# Designing a minibinder for a Heyndrickxia head-tail connector protein

The target is a head-tail connector protein from Heyndrickxia.

Target sequence: MLLALIKKQLRIDGSEEDDLLTFYIDEAKETLKGKGIPEVKDSNTYNLAIMLLVMKRYENEGVEKGINDSLQTLILDLKAGALVEKNKSGGSE

Starting binder: SNAEKEDRAWIKGVRIAIPLTLLYLMAAGKSPSEIIKETARILRLHAARAKSPKRRRAVEELLRKLGELDPTKEEVEAFDEEVQRMIQ

Predicted structure:
Amino acid sequence: MLLALIKKQLRIDGSEEDDLLTFYIDEAKETLKGKGIPEVKDSNTYNLAIMLLVMKRYENEGVEKGINDSLQTLILDLKAGALVEKNKSGGSE
Amino acid sequence: SNAEKEDRAWIKGVRIAIPLTLLYLMAAGKSPSEIIKETARILRLHAARAKSPKRRRAVEELLRKLGELDPTKEEVEAFDEEVQRMIQ
Repeated sequence: MLLALIKKQLRIDGSEEDDLLTFYIDEAKETLKGKGIPEVKDSNTYNLAIMLLVMKRYENEGVEKGINDSLQTLILDLKAGALVEKNKSGGSE
Repeated sequence: SNAEKEDRAWIKGVRIAIPLTLLYLMAAGKSPSEIIKETARILRLHAARAKSPKRRRAVEELLRKLGELDPTKEEVEAFDEEVQRMIQ
């Protein structure tokens, strides 16, 4: 689902970059995991962050500063949610 | 000015994130009412981080437009098209 939506947003019609974009999706998941944000199955904020990270990665040096600002907003919300879930499941670690 | 360019870039980031939110939620099969509610939540996250009056006004205008929509697919799609035109 995310691959098709990312391609639509980036106006990519063919399948030549599917493997690359799939790699970027997986890389984005690892990036968020490294920031303490585990994959959240039905989180709209999580999936939006993945899509923004892939757009940033795909465009390289052409990334809009605003994408970074929106990502920071989403990441802060996701970190707050991750902290809440950690406290429910086992207290402070 | 440099401050104006920074505000424009920040606002453009919001205008990029909103159509992406709508695209994702529609593909996820959310109802128009659910799409409006969740998009408003995302906009409010950005409003809380709007450090200038220009940034805040831009986000609040989108929230106002969103709040005026009837919960129909047609109105959500029209809002999406309007926001996309703002990016250009």

All structures and binding outcomes here are computed, and none has been measured experimentally.

## I42V

Is I42V an improvement or a regression for binding?

Prediction: A regression.

Ile42, in the binder's second helix, only grazes the target's Thr45 and Leu48. Valine is one carbon shorter, and the variant cannot be placed reliably on the target. Such faint contacts don't explain the loss.

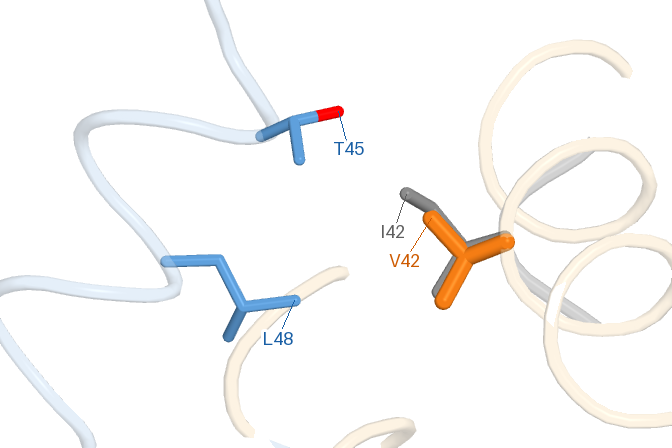
I42V beside target Thr45 and Leu48, with the old side chain gray, the new one orange and target residues blue. These views use one predicted model apiece and draw its polar contacts as dashes; some don't hold up in repeat predictions, and the text doesn't count them.

## L23Y + L45I

Is L23Y + L45I expected to enhance or reduce affinity?

Prediction: Reduce it, sharply.

Leu23 in the first helix rests against target Leu5 and Lys8, and Leu45 in the second against Asp77. No dependable binding position emerges. Tyrosine's bulk or isoleucine's branching near the backbone could be responsible.

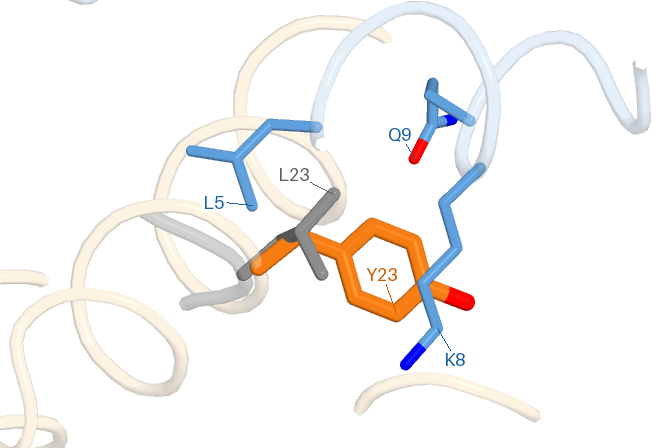
L23Y with target Leu5, Lys8 and Gln9.

## L20R + A27V

What's the verdict on L20R + A27V: tighter, looser or the same?

Prediction: Much looser.

In the first helix, Leu20 nestles among the target's Gln9, Leu48, Met51, Leu52 and Met55, while Ala27 meets Met1 and Leu5. The variant's placement is uncertain. Burying a charge in that oily patch is probably costly, though valine may also crowd its neighbors.

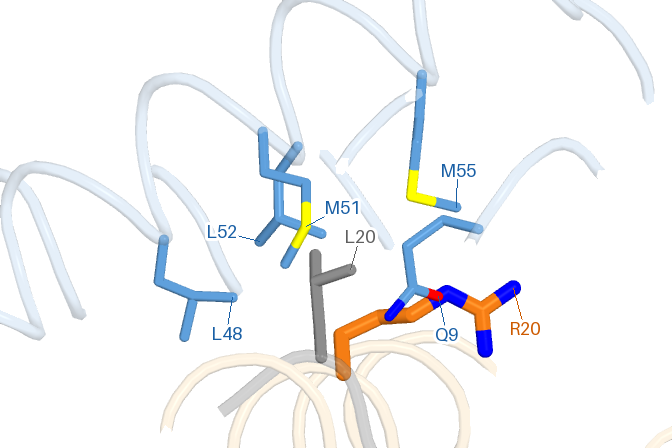
L20R among target Gln9, Leu48, Met51, Leu52 and Met55.

## K12R + H46Q

Is K12R + H46Q bad news for binding?

Prediction: Yes, binding suffers badly.

Lys12 in the first helix forms a salt bridge with target Glu64. His46 in the second hydrogen-bonds to Ser70 and touches Thr73. The replacements preserve charge and hydrogen-bonding ability respectively, yet no reliable complex results, and the contacts don't say why.

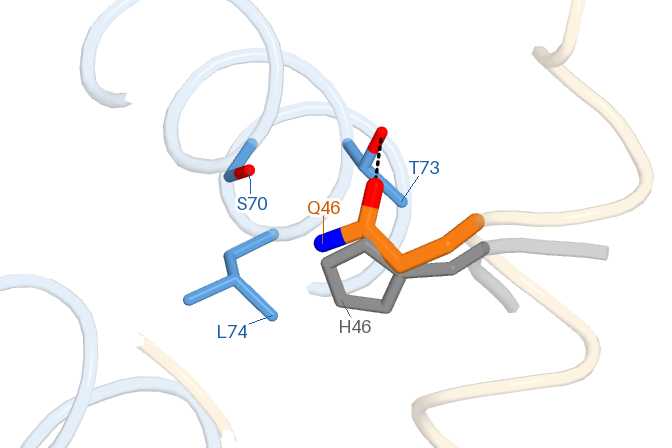
H46Q near target Ser70, Thr73 and Leu74.

## T21L

Does T21L improve on the baseline or fall behind it?

Prediction: A large improvement.

Thr21 in the first helix hardly reaches target Leu48. Leucine sits firmly against it, and the binder's Ile42 gains contact with target Leu74. The longer, nonpolar side chain probably fills out the hydrophobic interface. This design becomes the baseline.

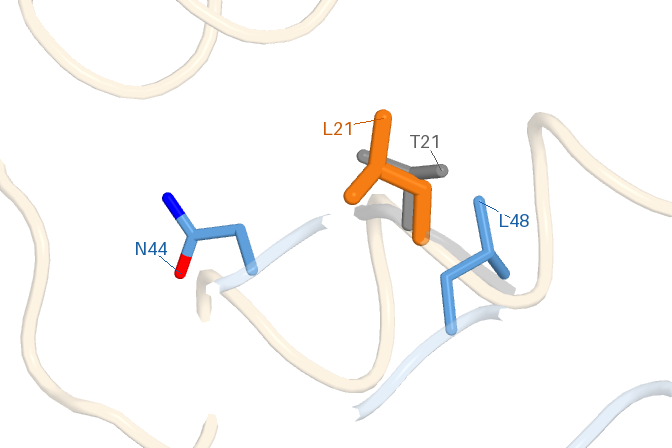
T21L beside target Asn44 and Leu48.

## L20F

Should L20F raise or lower affinity?

Prediction: Lower it, by a lot.

Phenylalanine keeps binder position 20 hydrophobic, but the design has no well-defined seat on the target. The patch around target Leu48, Met51 and Leu52 seems to demand the right shape too, and a rigid ring may not fit.

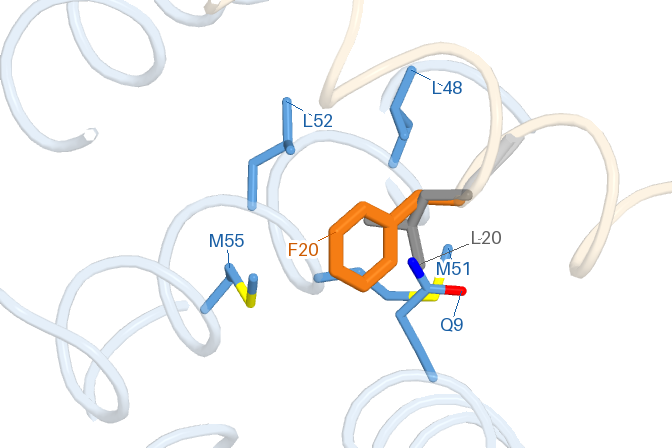
L20F among target Gln9, Leu48, Met51, Leu52 and Met55.

## R49Y

Tighter, looser or the same with R49Y?

Prediction: Much looser.

Like arginine, tyrosine at this second-helix position lies against target Thr73 and Leu76. Elsewhere, binder Leu45 gains Thr73, but Arg41 loses its salt bridge to target Asp77 and Ile42 loses Leu74. The large ring may shift how the helix sits.

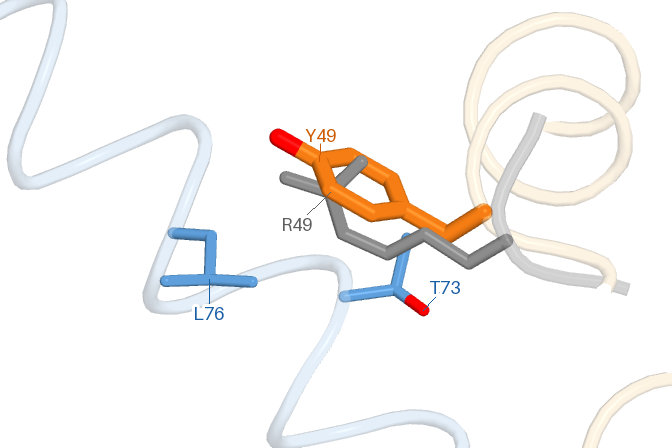
R49Y with target Thr73 and Leu76.

## A9H

Does A9H spell trouble for binding?

Prediction: No, it's about neutral.

Ala9 in the first helix just brushes target Lys65 and Gly66. Histidine leans on Lys65, but that extra contact apparently adds little. The baseline keeps alanine.

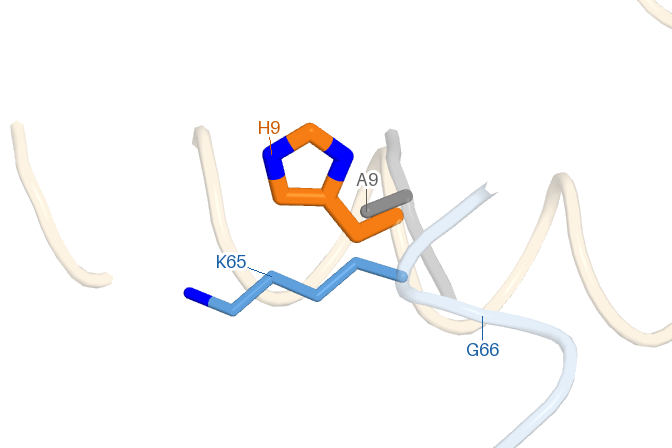
A9H near target Lys65 and Gly66.

## A9S + A17S

Is A9S + A17S a step forward or back for binding?

Prediction: A step forward.

Ser9 hydrogen-bonds to target Glu64 and the backbone of Gly66. Farther along the first helix, Ser17 keeps alanine's contact with target Leu52, while binder His46 loses its hydrogen bond to Ser70. Ser9's new bonds are a plausible source of the gain, though neither change is tested alone. Both join the baseline.

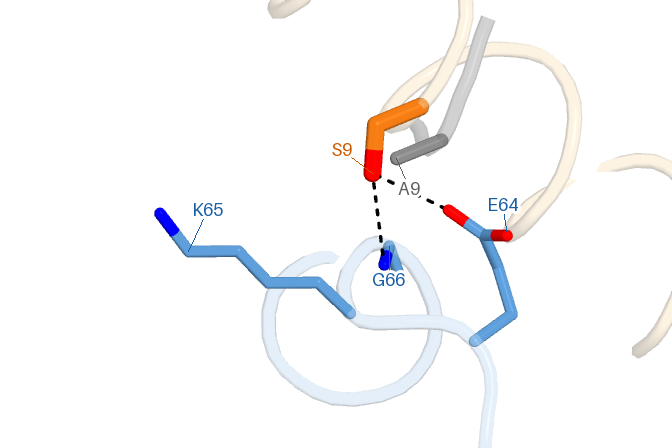
A9S with target Glu64, Lys65 and Gly66.

## L20Q + L25N

Would you expect L20Q + L25N to strengthen or weaken binding?

Prediction: Weaken it, greatly.

Two first-helix leucines turn polar: Leu20 in the target's oily patch, and Leu25 against target Asn44. The complex is left uncertain. Lost hydrophobic contact is a likely cause, but the blame can't be divided.

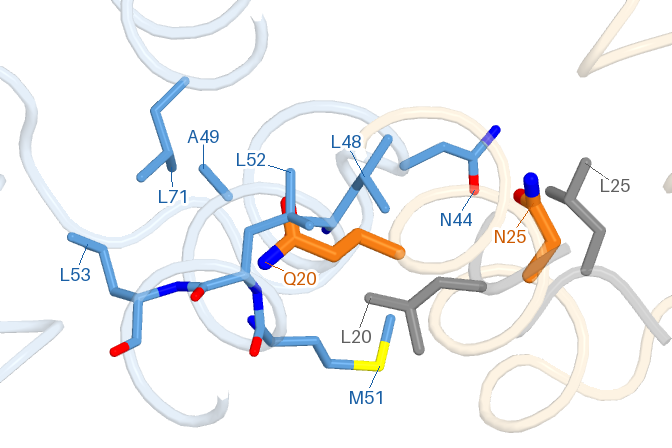
L20Q + L25N laid onto the earlier design's pose, near target Asn44, Leu48, Met51 and Leu52.

## S17T + P19S

What's the call on S17T + P19S: tighter, looser or unchanged?

Prediction: Tighter.

Thr17 keeps target Leu52, adds Leu48 and hydrogen-bonds to Ser70, so its methyl and hydroxyl both seem useful. Binder His46 regains its own bond to Ser70. Position 19 makes no lasting target contact either way, but removing proline may steady the first helix. Both changes carry forward.

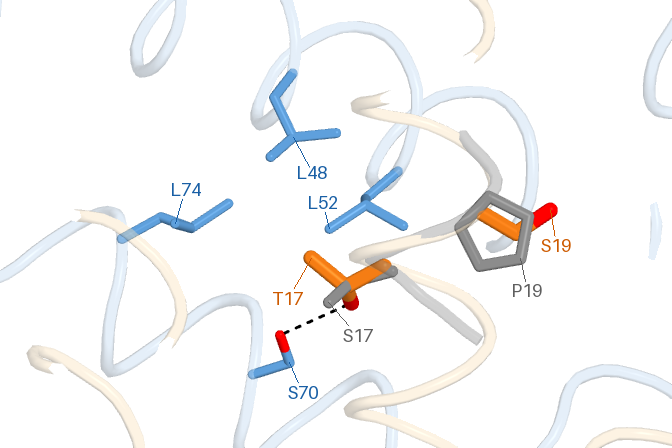
S17T + P19S with target Leu48, Leu52, Ser70 and Leu74.

## L23M + E38I

Does L23M + E38I hurt binding?

Prediction: No, it stays about level.

Flexible Met23 preserves leucine's contacts with target Leu5 and Lys8. In the second helix, Ile38 still touches target Asn44 but cannot make glutamate's hydrogen bond, and binder Arg41 loses its bond to Thr45. Those bonds may be dispensable, or their loss offset. The baseline stands.

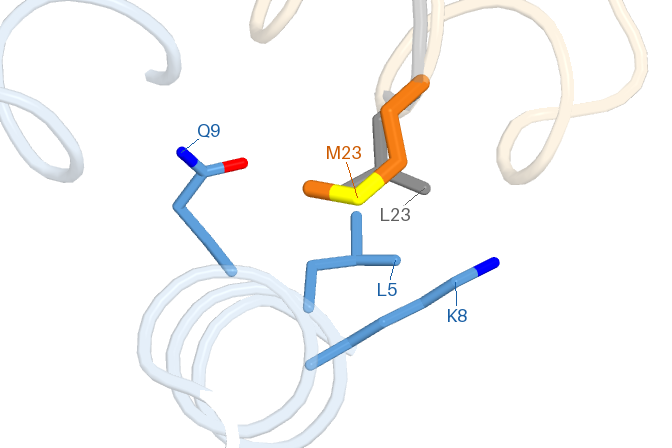
L23M beside target Leu5, Lys8 and Gln9.

## K12H + L23I

Is K12H + L23I an advance or a setback for binding?

Prediction: A setback.

His12, usually uncharged, still touches target Glu64 but forms no salt bridge. Ile23 loses target Lys8 and only skims Leu5 and Gln9. Either loss could account for the result.

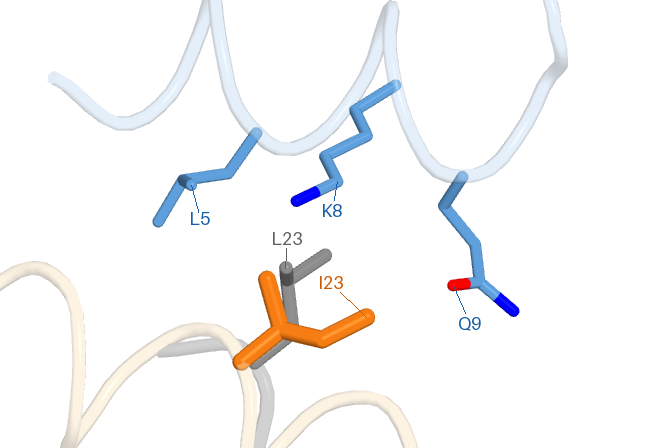
L23I near target Leu5, Lys8 and Gln9.

## H46L + R49H

Is H46L + R49H expected to boost or cut affinity?

Prediction: Neither.

Leu46 stays against target Ser70 and Thr73 without a hydrogen bond. In this baseline, Arg49 hydrogen-bonds to target Thr73 and the Asp69 backbone and touches Gln72 and Leu76, whereas His49 merely touches Thr73. Binder Thr17 trades Leu52 for closer contact with Ser70, and Leu45 gains Thr73, which may compensate. Neither change is kept.

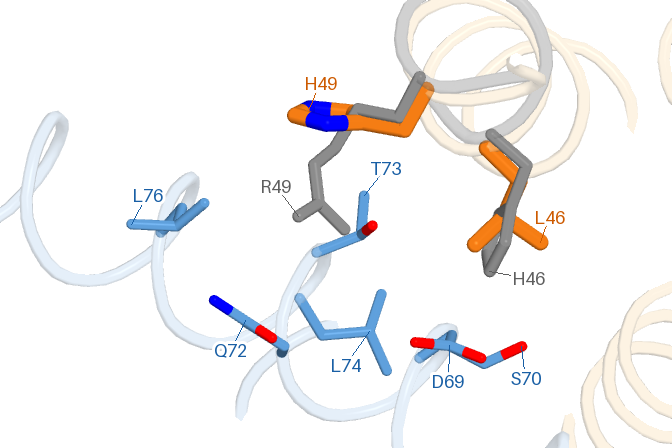
H46L + R49H with target Asp69, Ser70, Gln72, Thr73, Leu74 and Leu76.

## I16Q + L25F

Does I16Q + L25F bind tighter, looser or the same?

Prediction: Much looser.

Ile16 in the first helix contacts target Glu64 and Ile67, while glutamine keeps only Ile67. Phe25 still meets target Asn44, but binder Glu38 loses its hydrogen bond there and Thr17 loses Leu52. Other designs tolerate each of those last two losses, so polarity at 16 or bulk at 25 may matter more.

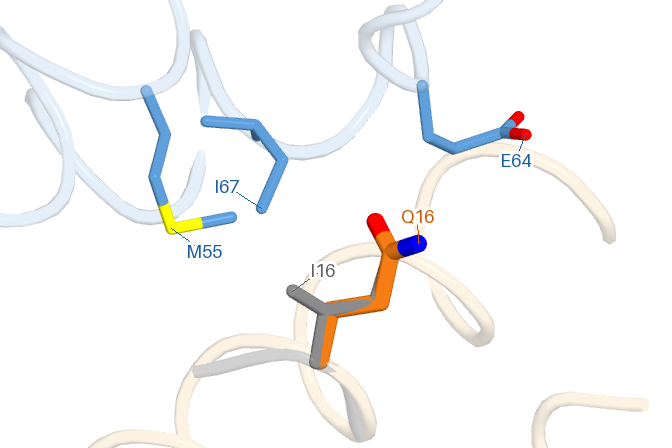
I16Q with target Met55, Glu64 and Ile67.

## H46E

Is H46E bad for binding?

Prediction: No, it makes little difference.

Glutamate reproduces histidine's hydrogen bond to target Ser70 and its contact with Thr73, and binder Thr17 settles closer against Ser70. Position 46 appears fairly tolerant. The baseline keeps histidine.

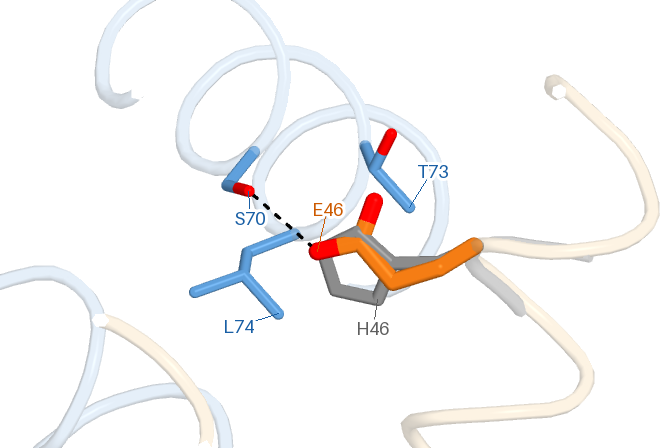
H46E beside target Ser70, Thr73 and Leu74.

## What this target wants

The best design carries A9S + A17T + P19S + T21L. It is predicted to bind far better than the start, with a confidently modelled interface.

Final binder: SNAEKEDRSWIKGVRITISLLLLYLMAAGKSPSEIIKETARILRLHAARAKSPKRRRAVEELLRKLGELDPTKEEVEAFDEEVQRMIQ

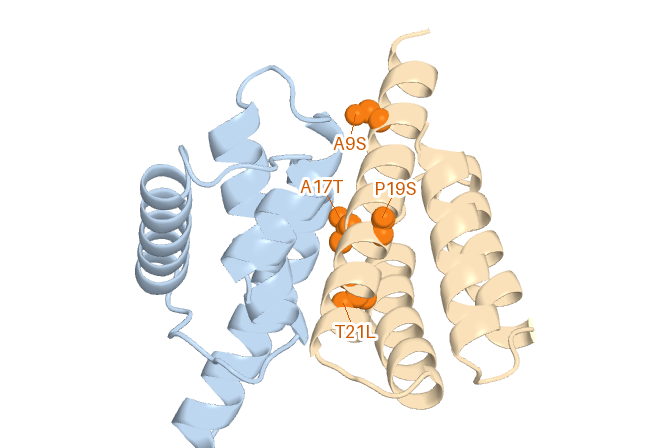
The final complex, with the target pale blue, the binder pale orange and changed side chains as orange spheres.

The predictions favor a closely fitted hydrophobic center on the binder's first helix. Leu20 and Leu21 cover the target's patch around Leu48, and Thr17 links that patch to Ser70. Ile16 and Leu25 flank them, while position 23 suits leucine or methionine. Tyr24, never varied, spans target Met1, Leu2, Leu5, Asn44, Asn47 and Met51.

Polar partners are favored at the target's Glu64: the best design offers a small hydroxyl at binder position 9 and lysine at 12. On the second helix, it keeps Ile42 against target Leu74, Arg41 paired with Asp77 and Arg49 along Thr73. Position 46 accepts histidine or glutamate, and leucine alongside His49.

The predictions argue against phenylalanine at 20, valine at 42 and tyrosine at 49. Charged or polar residues at 20, glutamine at 16, and replacements for Lys12 or Leu25 also look risky, though these appear only alongside other changes.